An arginine on an exposed loop dominates this site on the target, an adenine-specific DNA methyltransferase from an unclassified Caudoviricetes virus. The binder is an antibody Fv. Every structure here is computed, and every outcome rests on prediction rather than measured affinity.

Target: MVTAQGELRFLGGIMDKLWKIADAMKRAAERDSHAGLYAEREDLASEISRYESWEDEGQRYGEPKPERPTLKSVNDALKFHGYKWNARSGEVVKA

Starting binder: VH: QVQLLQSGAELVRPGASVTLSCKASGYNFTKSSVHWVKQTPVRGLDWIGAFYLGIDSPASNQKVKGRAILTADKSSSTAYMELRSLTSEDSAVYYCTRFIYDPEEDVWGTGTTVTVSS VL: DVLMTQTPLSLPVSLGGQASISCRSSQSVVDSDGTNELEWYLQKPGQSPKLLIYKGSNRLSGVPDRFSGSGSGTDFTLKISRVETEDLGVYYCFQALHEPFTFGGGTKLEIK

Predicted starting complex, target first:
Amino acid sequence: MVTAQGELRFLGGIMDKLWKIADAMKRAAERDSHAGLYAEREDLASEISRYESWEDEGQRYGEPKPERPTLKSVNDALKFHGYKWNARSGEVVKA
Amino acid sequence: QVQLLQSGAELVRPGASVTLSCKASGYNFTKSSVHWVKQTPVRGLDWIGAFYLGIDSPASNQKVKGRAILTADKSSSTAYMELRSLTSEDSAVYYCTRFIYDPEEDVWGTGTTVTVSS
Amino acid sequence: DVLMTQTPLSLPVSLGGQASISCRSSQSVVDSDGTNELEWYLQKPGQSPKLLIYKGSNRLSGVPDRFSGSGSGTDFTLKISRVETEDLGVYYCFQALHEPFTFGGGTKLEIK
Repeated sequence: MVTAQGELRFLGGIMDKLWKIADAMKRAAERDSHAGLYAEREDLASEISRYESWEDEGQRYGEPKPERPTLKSVNDALKFHGYKWNARSGEVVKA
Repeated sequence: QVQLLQSGAELVRPGASVTLSCKASGYNFTKSSVHWVKQTPVRGLDWIGAFYLGIDSPASNQKVKGRAILTADKSSSTAYMELRSLTSEDSAVYYCTRFIYDPEEDVWGTGTTVTVSS
Repeated sequence: DVLMTQTPLSLPVSLGGQASISCRSSQSVVDSDGTNELEWYLQKPGQSPKLLIYKGSNRLSGVPDRFSGSGSGTDFTLKISRVETEDLGVYYCFQALHEPFTFGGGTKLEIK
């Protein structure tokens, strides 16, 4: 199978959902030219990546567990900027 | 007009693999998701998973029950579902769909029948 | 996984009669903004499913007002008044809040 993007990924827990939301936030921020939402998306992606790196490597070196974003914290940040996540469509839309 | 055109019927043997395609036209494929739904007479409709288009996220393909692989090709506006290690329970009609925030704009494909027989 | 229990499985009705279909979810399908992410579909033989009702009670454009969705949280009802032959088929409820998204088992609407 040859694709422009795409990789095997298991139906997952919260981390898969958080990545989907981060991707949707970027699309919405670009669509609406919304710098605040873009910054929020960059923060979320960084937090997810830091947590995933800790799981993969940081535990082995005894590093403290980083805080993981929650769906509540993401929904609150979206609401602050006047947005919401819609699971059905996989989109971030103006509230 | 917005369409999801699905590949033709498949007759396959147990243990084989099949790849179903879903070609989108009439909308911006790269800013949406494609969902897959299985239908059998006994179990009715069963949501398999979705492939979300995006350029900055890790590749986000959902795997249903360990044997389905969801992918997409942006250049051809085509979504794919590969089913591996087929059994008779995989005999079904498979739909691709576009779900967006405004459900008035949803689109369903015409369905692909997969028959797994020895 | 959210289980969607749909009753009855088969629903015979007279033309011009009324039908009522129940859908119960094992978890709340209320989103963070208070909306119900619950949908009703009709599938006629040989066709793809068609959305009738979204967010529990909103009719899609072109759906007759004799179709009515109600309920909230975990308990939802689809009512069809003045049933016509074009209404026959299998009805499914669907929750689109919790992945994996799930359908009810279906209700076959048929003429007595």

Binder residues are marked VH or VL and numbered sequentially along each chain; unmarked residues belong to the target. At the start, the loop arginine, Arg88, forms salt bridges with VH Asp106 and VL Glu39 and lies against VH Phe99. Beside it runs a strand bearing Lys84 and Asn86, while a helix presents Lys20, Asp23 and Arg27 to CDR-H2.

## Mutant 1

VH Gly54 to Arg is predicted to weaken binding greatly. The glycine, in CDR-H2, only grazes Asp23 and Arg27. A new positive charge near Arg27 might be unwelcome, but the mutant has no reliable pose to confirm this.

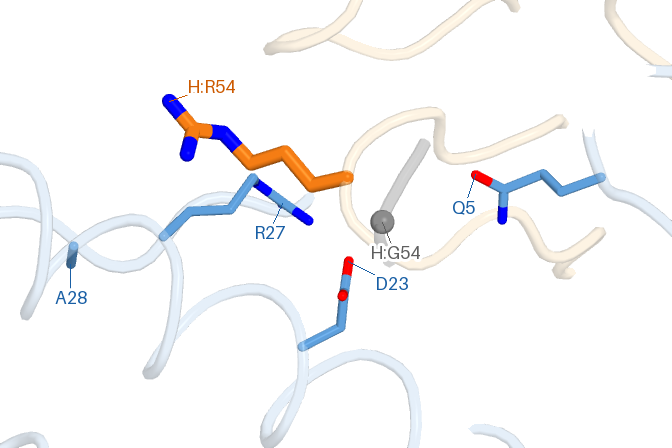
VH Gly54 (gray) to Arg (orange), overlaid on the earlier pose near target Asp23 and Arg27 (blue). In every panel, a dashed line is a polar contact in that particular model; the text counts only contacts that most of the models share.

## Mutant 2

The binder with VH Tyr101 to Thr should bind less avidly than the running best, still the starting design. This CDR-H3 tyrosine hydrogen-bonds to Lys84 and lies across Lys84, Asn86 and Val93. The new contacts are uncertain, but threonine is probably too short to cover that surface, despite keeping a hydroxyl.

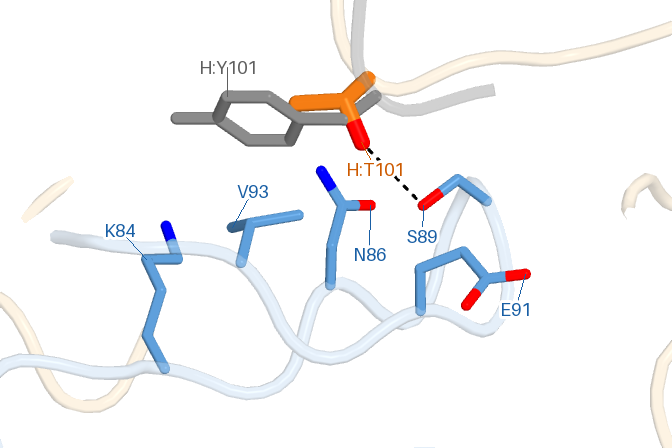
VH Tyr101 to Thr, with target Lys84, Asn86 and Val93.

## Mutant 3

The VH Ser57 to Tyr, VL Glu37 to Leu mutant should bind far less avidly than the running best. The serine brushes Trp19 and Asp23, and the glutamate hydrogen-bonds to Asn86. Tyrosine may crowd the helix, and leucine cannot supply that bond, but without a dependable pose or single mutants neither can be blamed alone.

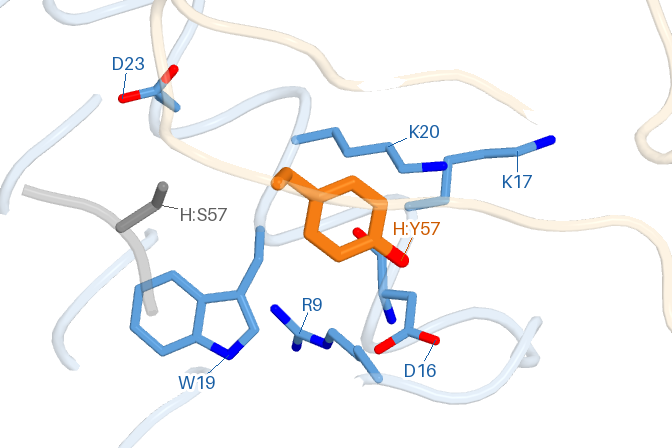
VH Ser57 to Tyr, overlaid on the earlier pose near target Trp19, Lys20 and Asp23.

## Mutant 4

The variant combining VH Gly54 to Pro with VL Ala96 to Ser is dropped, with worse predicted binding. The alanine, in CDR-L3, rests against Arg88 and shares a backbone hydrogen bond with it. Serine adds polarity there, while proline restricts the CDR-H2 backbone. Either could disturb the fit, which remains unresolved.

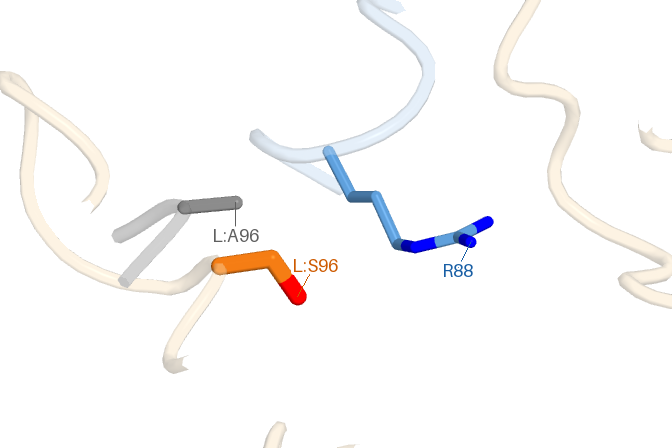
VL Ala96 to Ser, beside target Arg88.

## Mutant 5

VH Phe99 to Leu is predicted to strengthen binding and gives a new running best. Leucine still lies against Arg88, but the pose shifts. VH Ser33 gains a hydrogen bond to the Arg88 backbone and contact with Ser89, and VH Tyr52 bonds to the Ala87 backbone. In exchange, VH Tyr101 releases Lys84, and VL Glu39 loses its packing against Arg88. The smaller hydrophobic side chain may let the target loop settle better against VH.

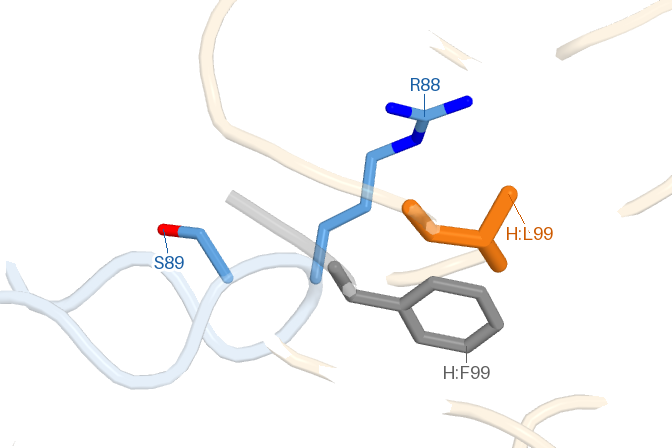
VH Phe99 to Leu, with target Arg88 and Ser89.

## Mutant 6

The binder with VL Asp31 to Trp and VL Phe101 to Glu should bind far less avidly than the running best. There, the aspartate forms a salt bridge with Lys84 and the phenylalanine covers Ala87. No trustworthy pose emerges, but removing a charge pair and putting charge into a nonpolar contact are both plausible costs.

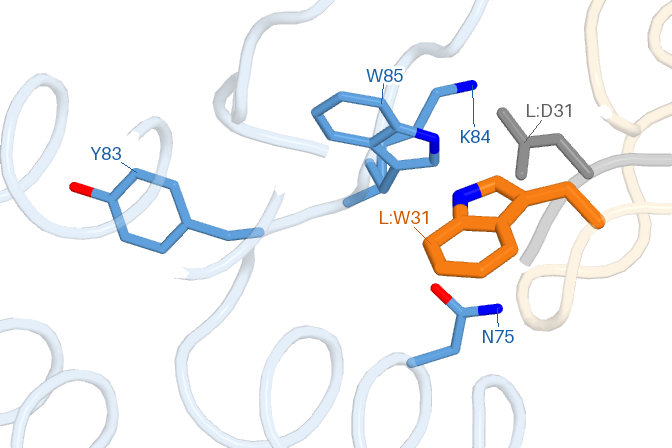
VL Asp31 to Trp, near target Tyr83, Lys84 and Trp85.

## Mutant 7

The VH Gly54 to Arg mutant, now built on VH Leu99, should bind far less avidly than the running best. The glycine just reaches Arg27, and the arginine again cannot be placed with confidence, so the cause remains open.

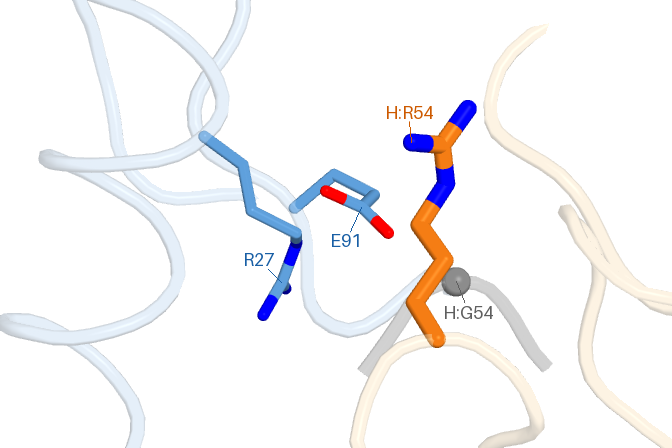
VH Gly54 to Arg, with target Arg27 and Glu91.

## Mutant 8

The VH Ile55 to Thr variant is dropped, as its predicted binding is far worse. This CDR-H2 isoleucine nestles against Lys20, Asp23 and Ala24 on the helix. Threonine keeps the branching but is smaller and polar. Although its contacts are uncertain, the result suggests that even this charged helix offers a patch best met by hydrocarbon.

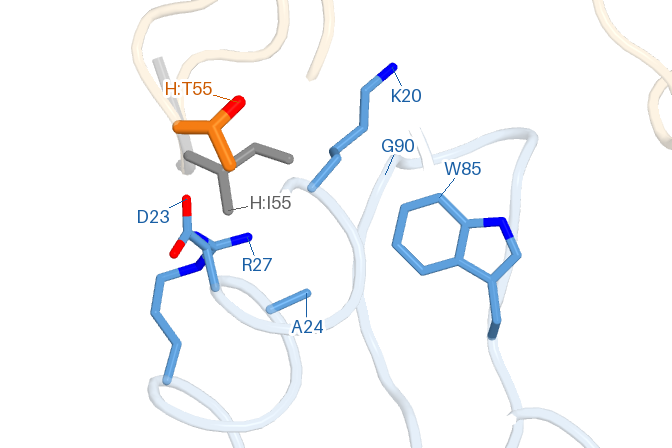
VH Ile55 to Thr, facing target Lys20, Asp23 and Ala24.

## Mutant 9

VH Pro103 to Val is predicted to weaken binding sharply. The proline sits against Arg88, and the mutant yields no convincing pose. Since valine is also small and nonpolar, the loss may reflect the ring's shape or its restraint of CDR-H3.

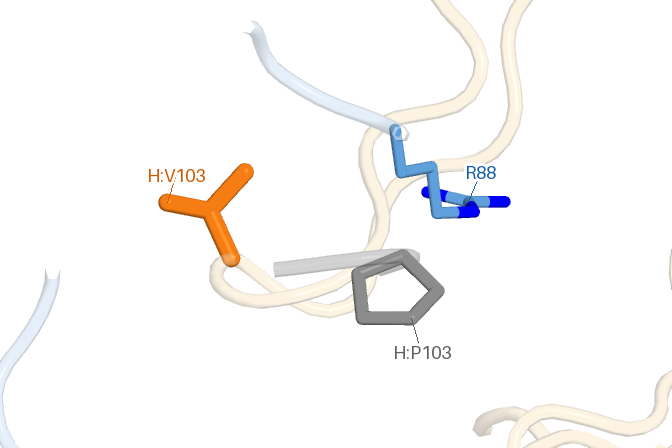
VH Pro103 to Val, overlaid on the earlier pose beside target Arg88.

## Mutant 10

The binder with VH Tyr52 to Met and VH Ser57 to Thr should bind about as avidly as the running best, and is not kept. The tyrosine bonds to the Ala87 backbone and covers Ser89 and Gly90; in a shifted pose, methionine meets Arg27 instead. Threonine trades the serine's Lys20 contact for Trp19 and a hydrogen bond to Asp23. VH Asp56 gains salt bridges to Lys26 and Arg41, while VH Ile55 leaves Lys20. Gains and losses apparently cancel.

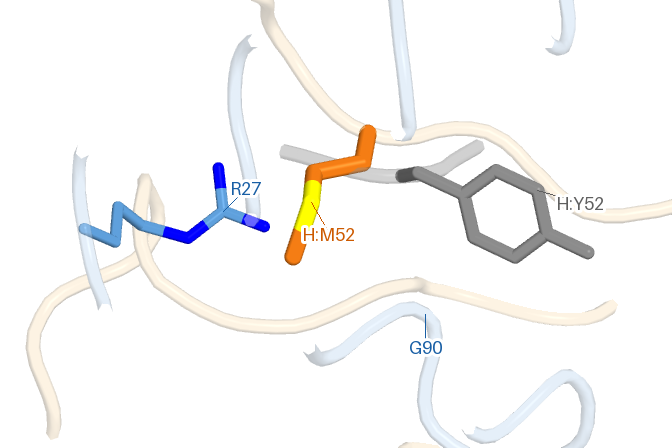
VH Tyr52 to Met, with the old binder overlaid on the new pose near target Arg27 and Gly90.

## Mutant 11

The VH Ile100 to Glu mutant should bind more avidly than the running best, and replaces it. Both residues hydrogen-bond to Arg88 through their backbone. Glutamate also approaches the like-charged Glu91, normally a penalty, so the contacts do not explain the gain. General attraction to this basic site is one possibility.

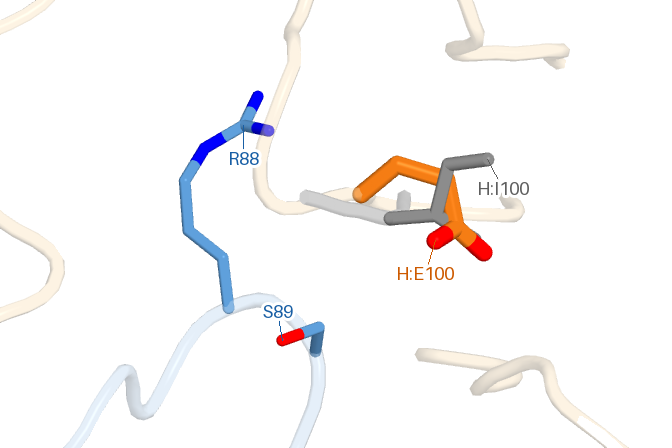
VH Ile100 to Glu, with target Arg88 and Ser89.

## Mutant 12

The variant combining VH Gly54 to Arg with VL Asp33 to Ser is kept, with better predicted binding. Where glycine merely skims Arg27, arginine bonds to it through its own backbone, hydrogen-bonds to the Ser89 backbone and forms a salt bridge with Glu91. Serine replaces the aspartate's salt bridge to Lys84 with a hydrogen bond. Lys84 also loses its bridge to VL Glu37 and its proximity to the like-charged VL Lys55.

The same arginine fares badly in mutants 1 and 7, so its value seems to depend on context. VL Ser33, the inherited VH Glu100, or both may make the difference.

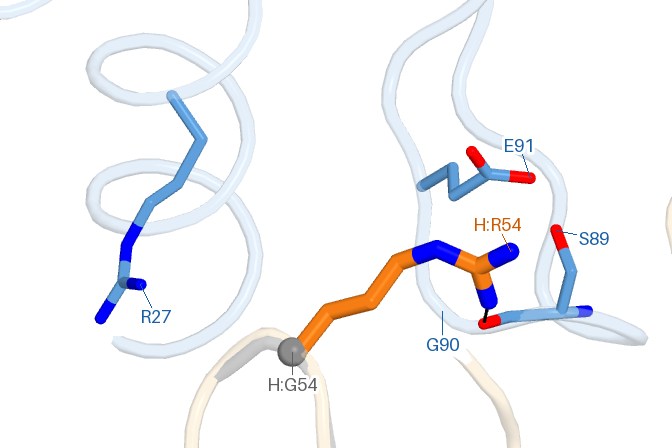
VH Gly54 to Arg, among target Arg27, Ser89 and Glu91.

## Mutant 13

The VH Pro58 to Gly, VH Glu100 to Asn mutant should bind far less avidly than the running best. Their backbone hydrogen bonds, to Lys20 and Arg88 respectively, survive, and VL Glu99 gains a salt bridge to Lys20. However, VH His35 loses its packing against Arg88, VH Tyr52 leaves Trp85, and VH Arg54 loses its bond to Ser89. Added flexibility or lost negative charge could be responsible.

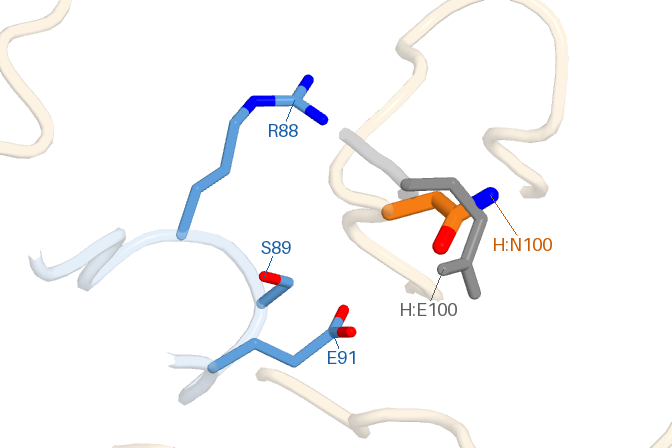
VH Glu100 to Asn, with target Arg88, Ser89 and Glu91.

## Mutant 14

The VL Glu37 to Tyr variant is dropped, with far worse predicted binding. The glutamate now scarcely meets Asn86. Tyrosine hydrogen-bonds to Lys84, as does VL Thr35, but VH Tyr101 loses its packing against that lysine. The new bonds apparently fail to repay the lost packing or nearby negative charge.

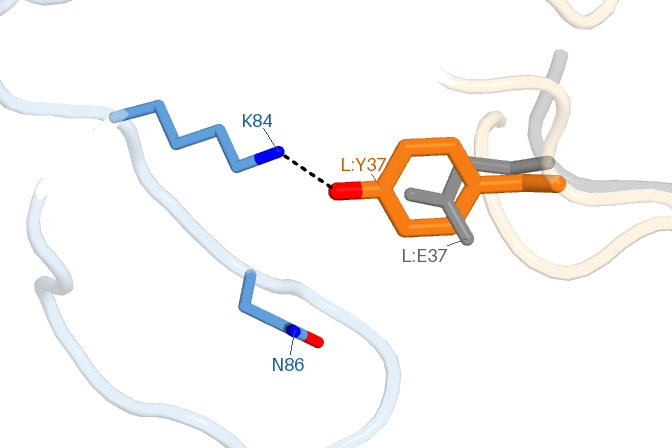
VL Glu37 to Tyr, with target Lys84 and Asn86.

## Mutant 15

Together, VH Lys31 to Glu and VL Thr35 to Asp are predicted to strengthen binding, and both are kept. In CDR-H1, the lysine has no stable target contact, whereas glutamate forms a salt bridge with Arg27. In CDR-L1, aspartate turns a glancing contact with Lys84 into another salt bridge. These charge pairs probably outweigh the return of VL Lys55 near Lys84 and the loss of VH Pro103 packing against Arg88, though their separate shares are unknown.

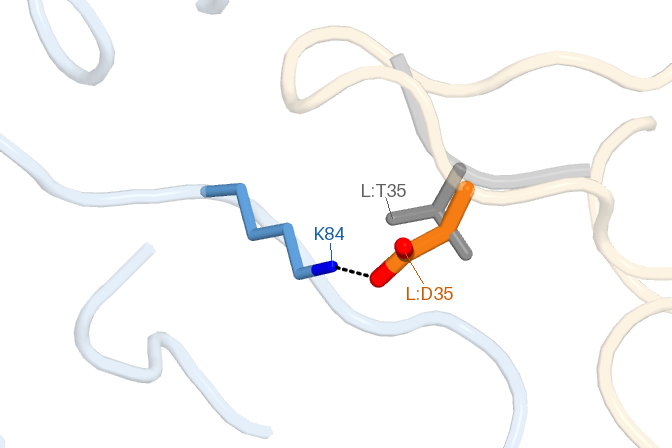
VL Thr35 to Asp, beside target Lys84.

## What the target wants

Mutant 15 is the overall best, with a confidently modelled interface and far better predicted binding than the start. It carries VH Glu31, VH Arg54, VH Leu99, VH Glu100, VL Ser33 and VL Asp35.

Final binder: VH: QVQLLQSGAELVRPGASVTLSCKASGYNFTESSVHWVKQTPVRGLDWIGAFYLRIDSPASNQKVKGRAILTADKSSSTAYMELRSLTSEDSAVYYCTRLEYDPEEDVWGTGTTVTVSS VL: DVLMTQTPLSLPVSLGGQASISCRSSQSVVDSSGDNELEWYLQKPGQSPKLLIYKGSNRLSGVPDRFSGSGSGTDFTLKISRVETEDLGVYYCFQALHEPFTFGGGTKLEIK

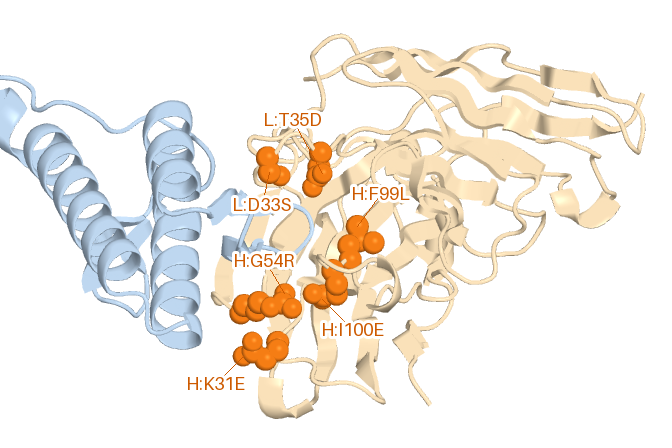
The final complex, with the target pale blue, the binder pale orange and mutated side chains as orange spheres.

The predictions favor holding Arg88 with the carboxylates of VH Asp106 and VL Glu39, with leucine over phenylalanine at VH 99 and glutamate over isoleucine at VH 100. Lys84 suits acidic and polar partners at VL 31, 33 and 35, together with the ring of VH Tyr101. The helix suits hydrophobic VH Ile55 and, in the combination tested, an acid at VH 31 facing Arg27. VH Arg54 can pair with Glu91, but is favored only alongside VH Glu100 and VL Ser33.

The predictions disfavor threonine at VH 55 or 101, valine in place of VH Pro103, and bulky neutral replacements for the CDR-L1 acids, even when these add a hydrogen bond.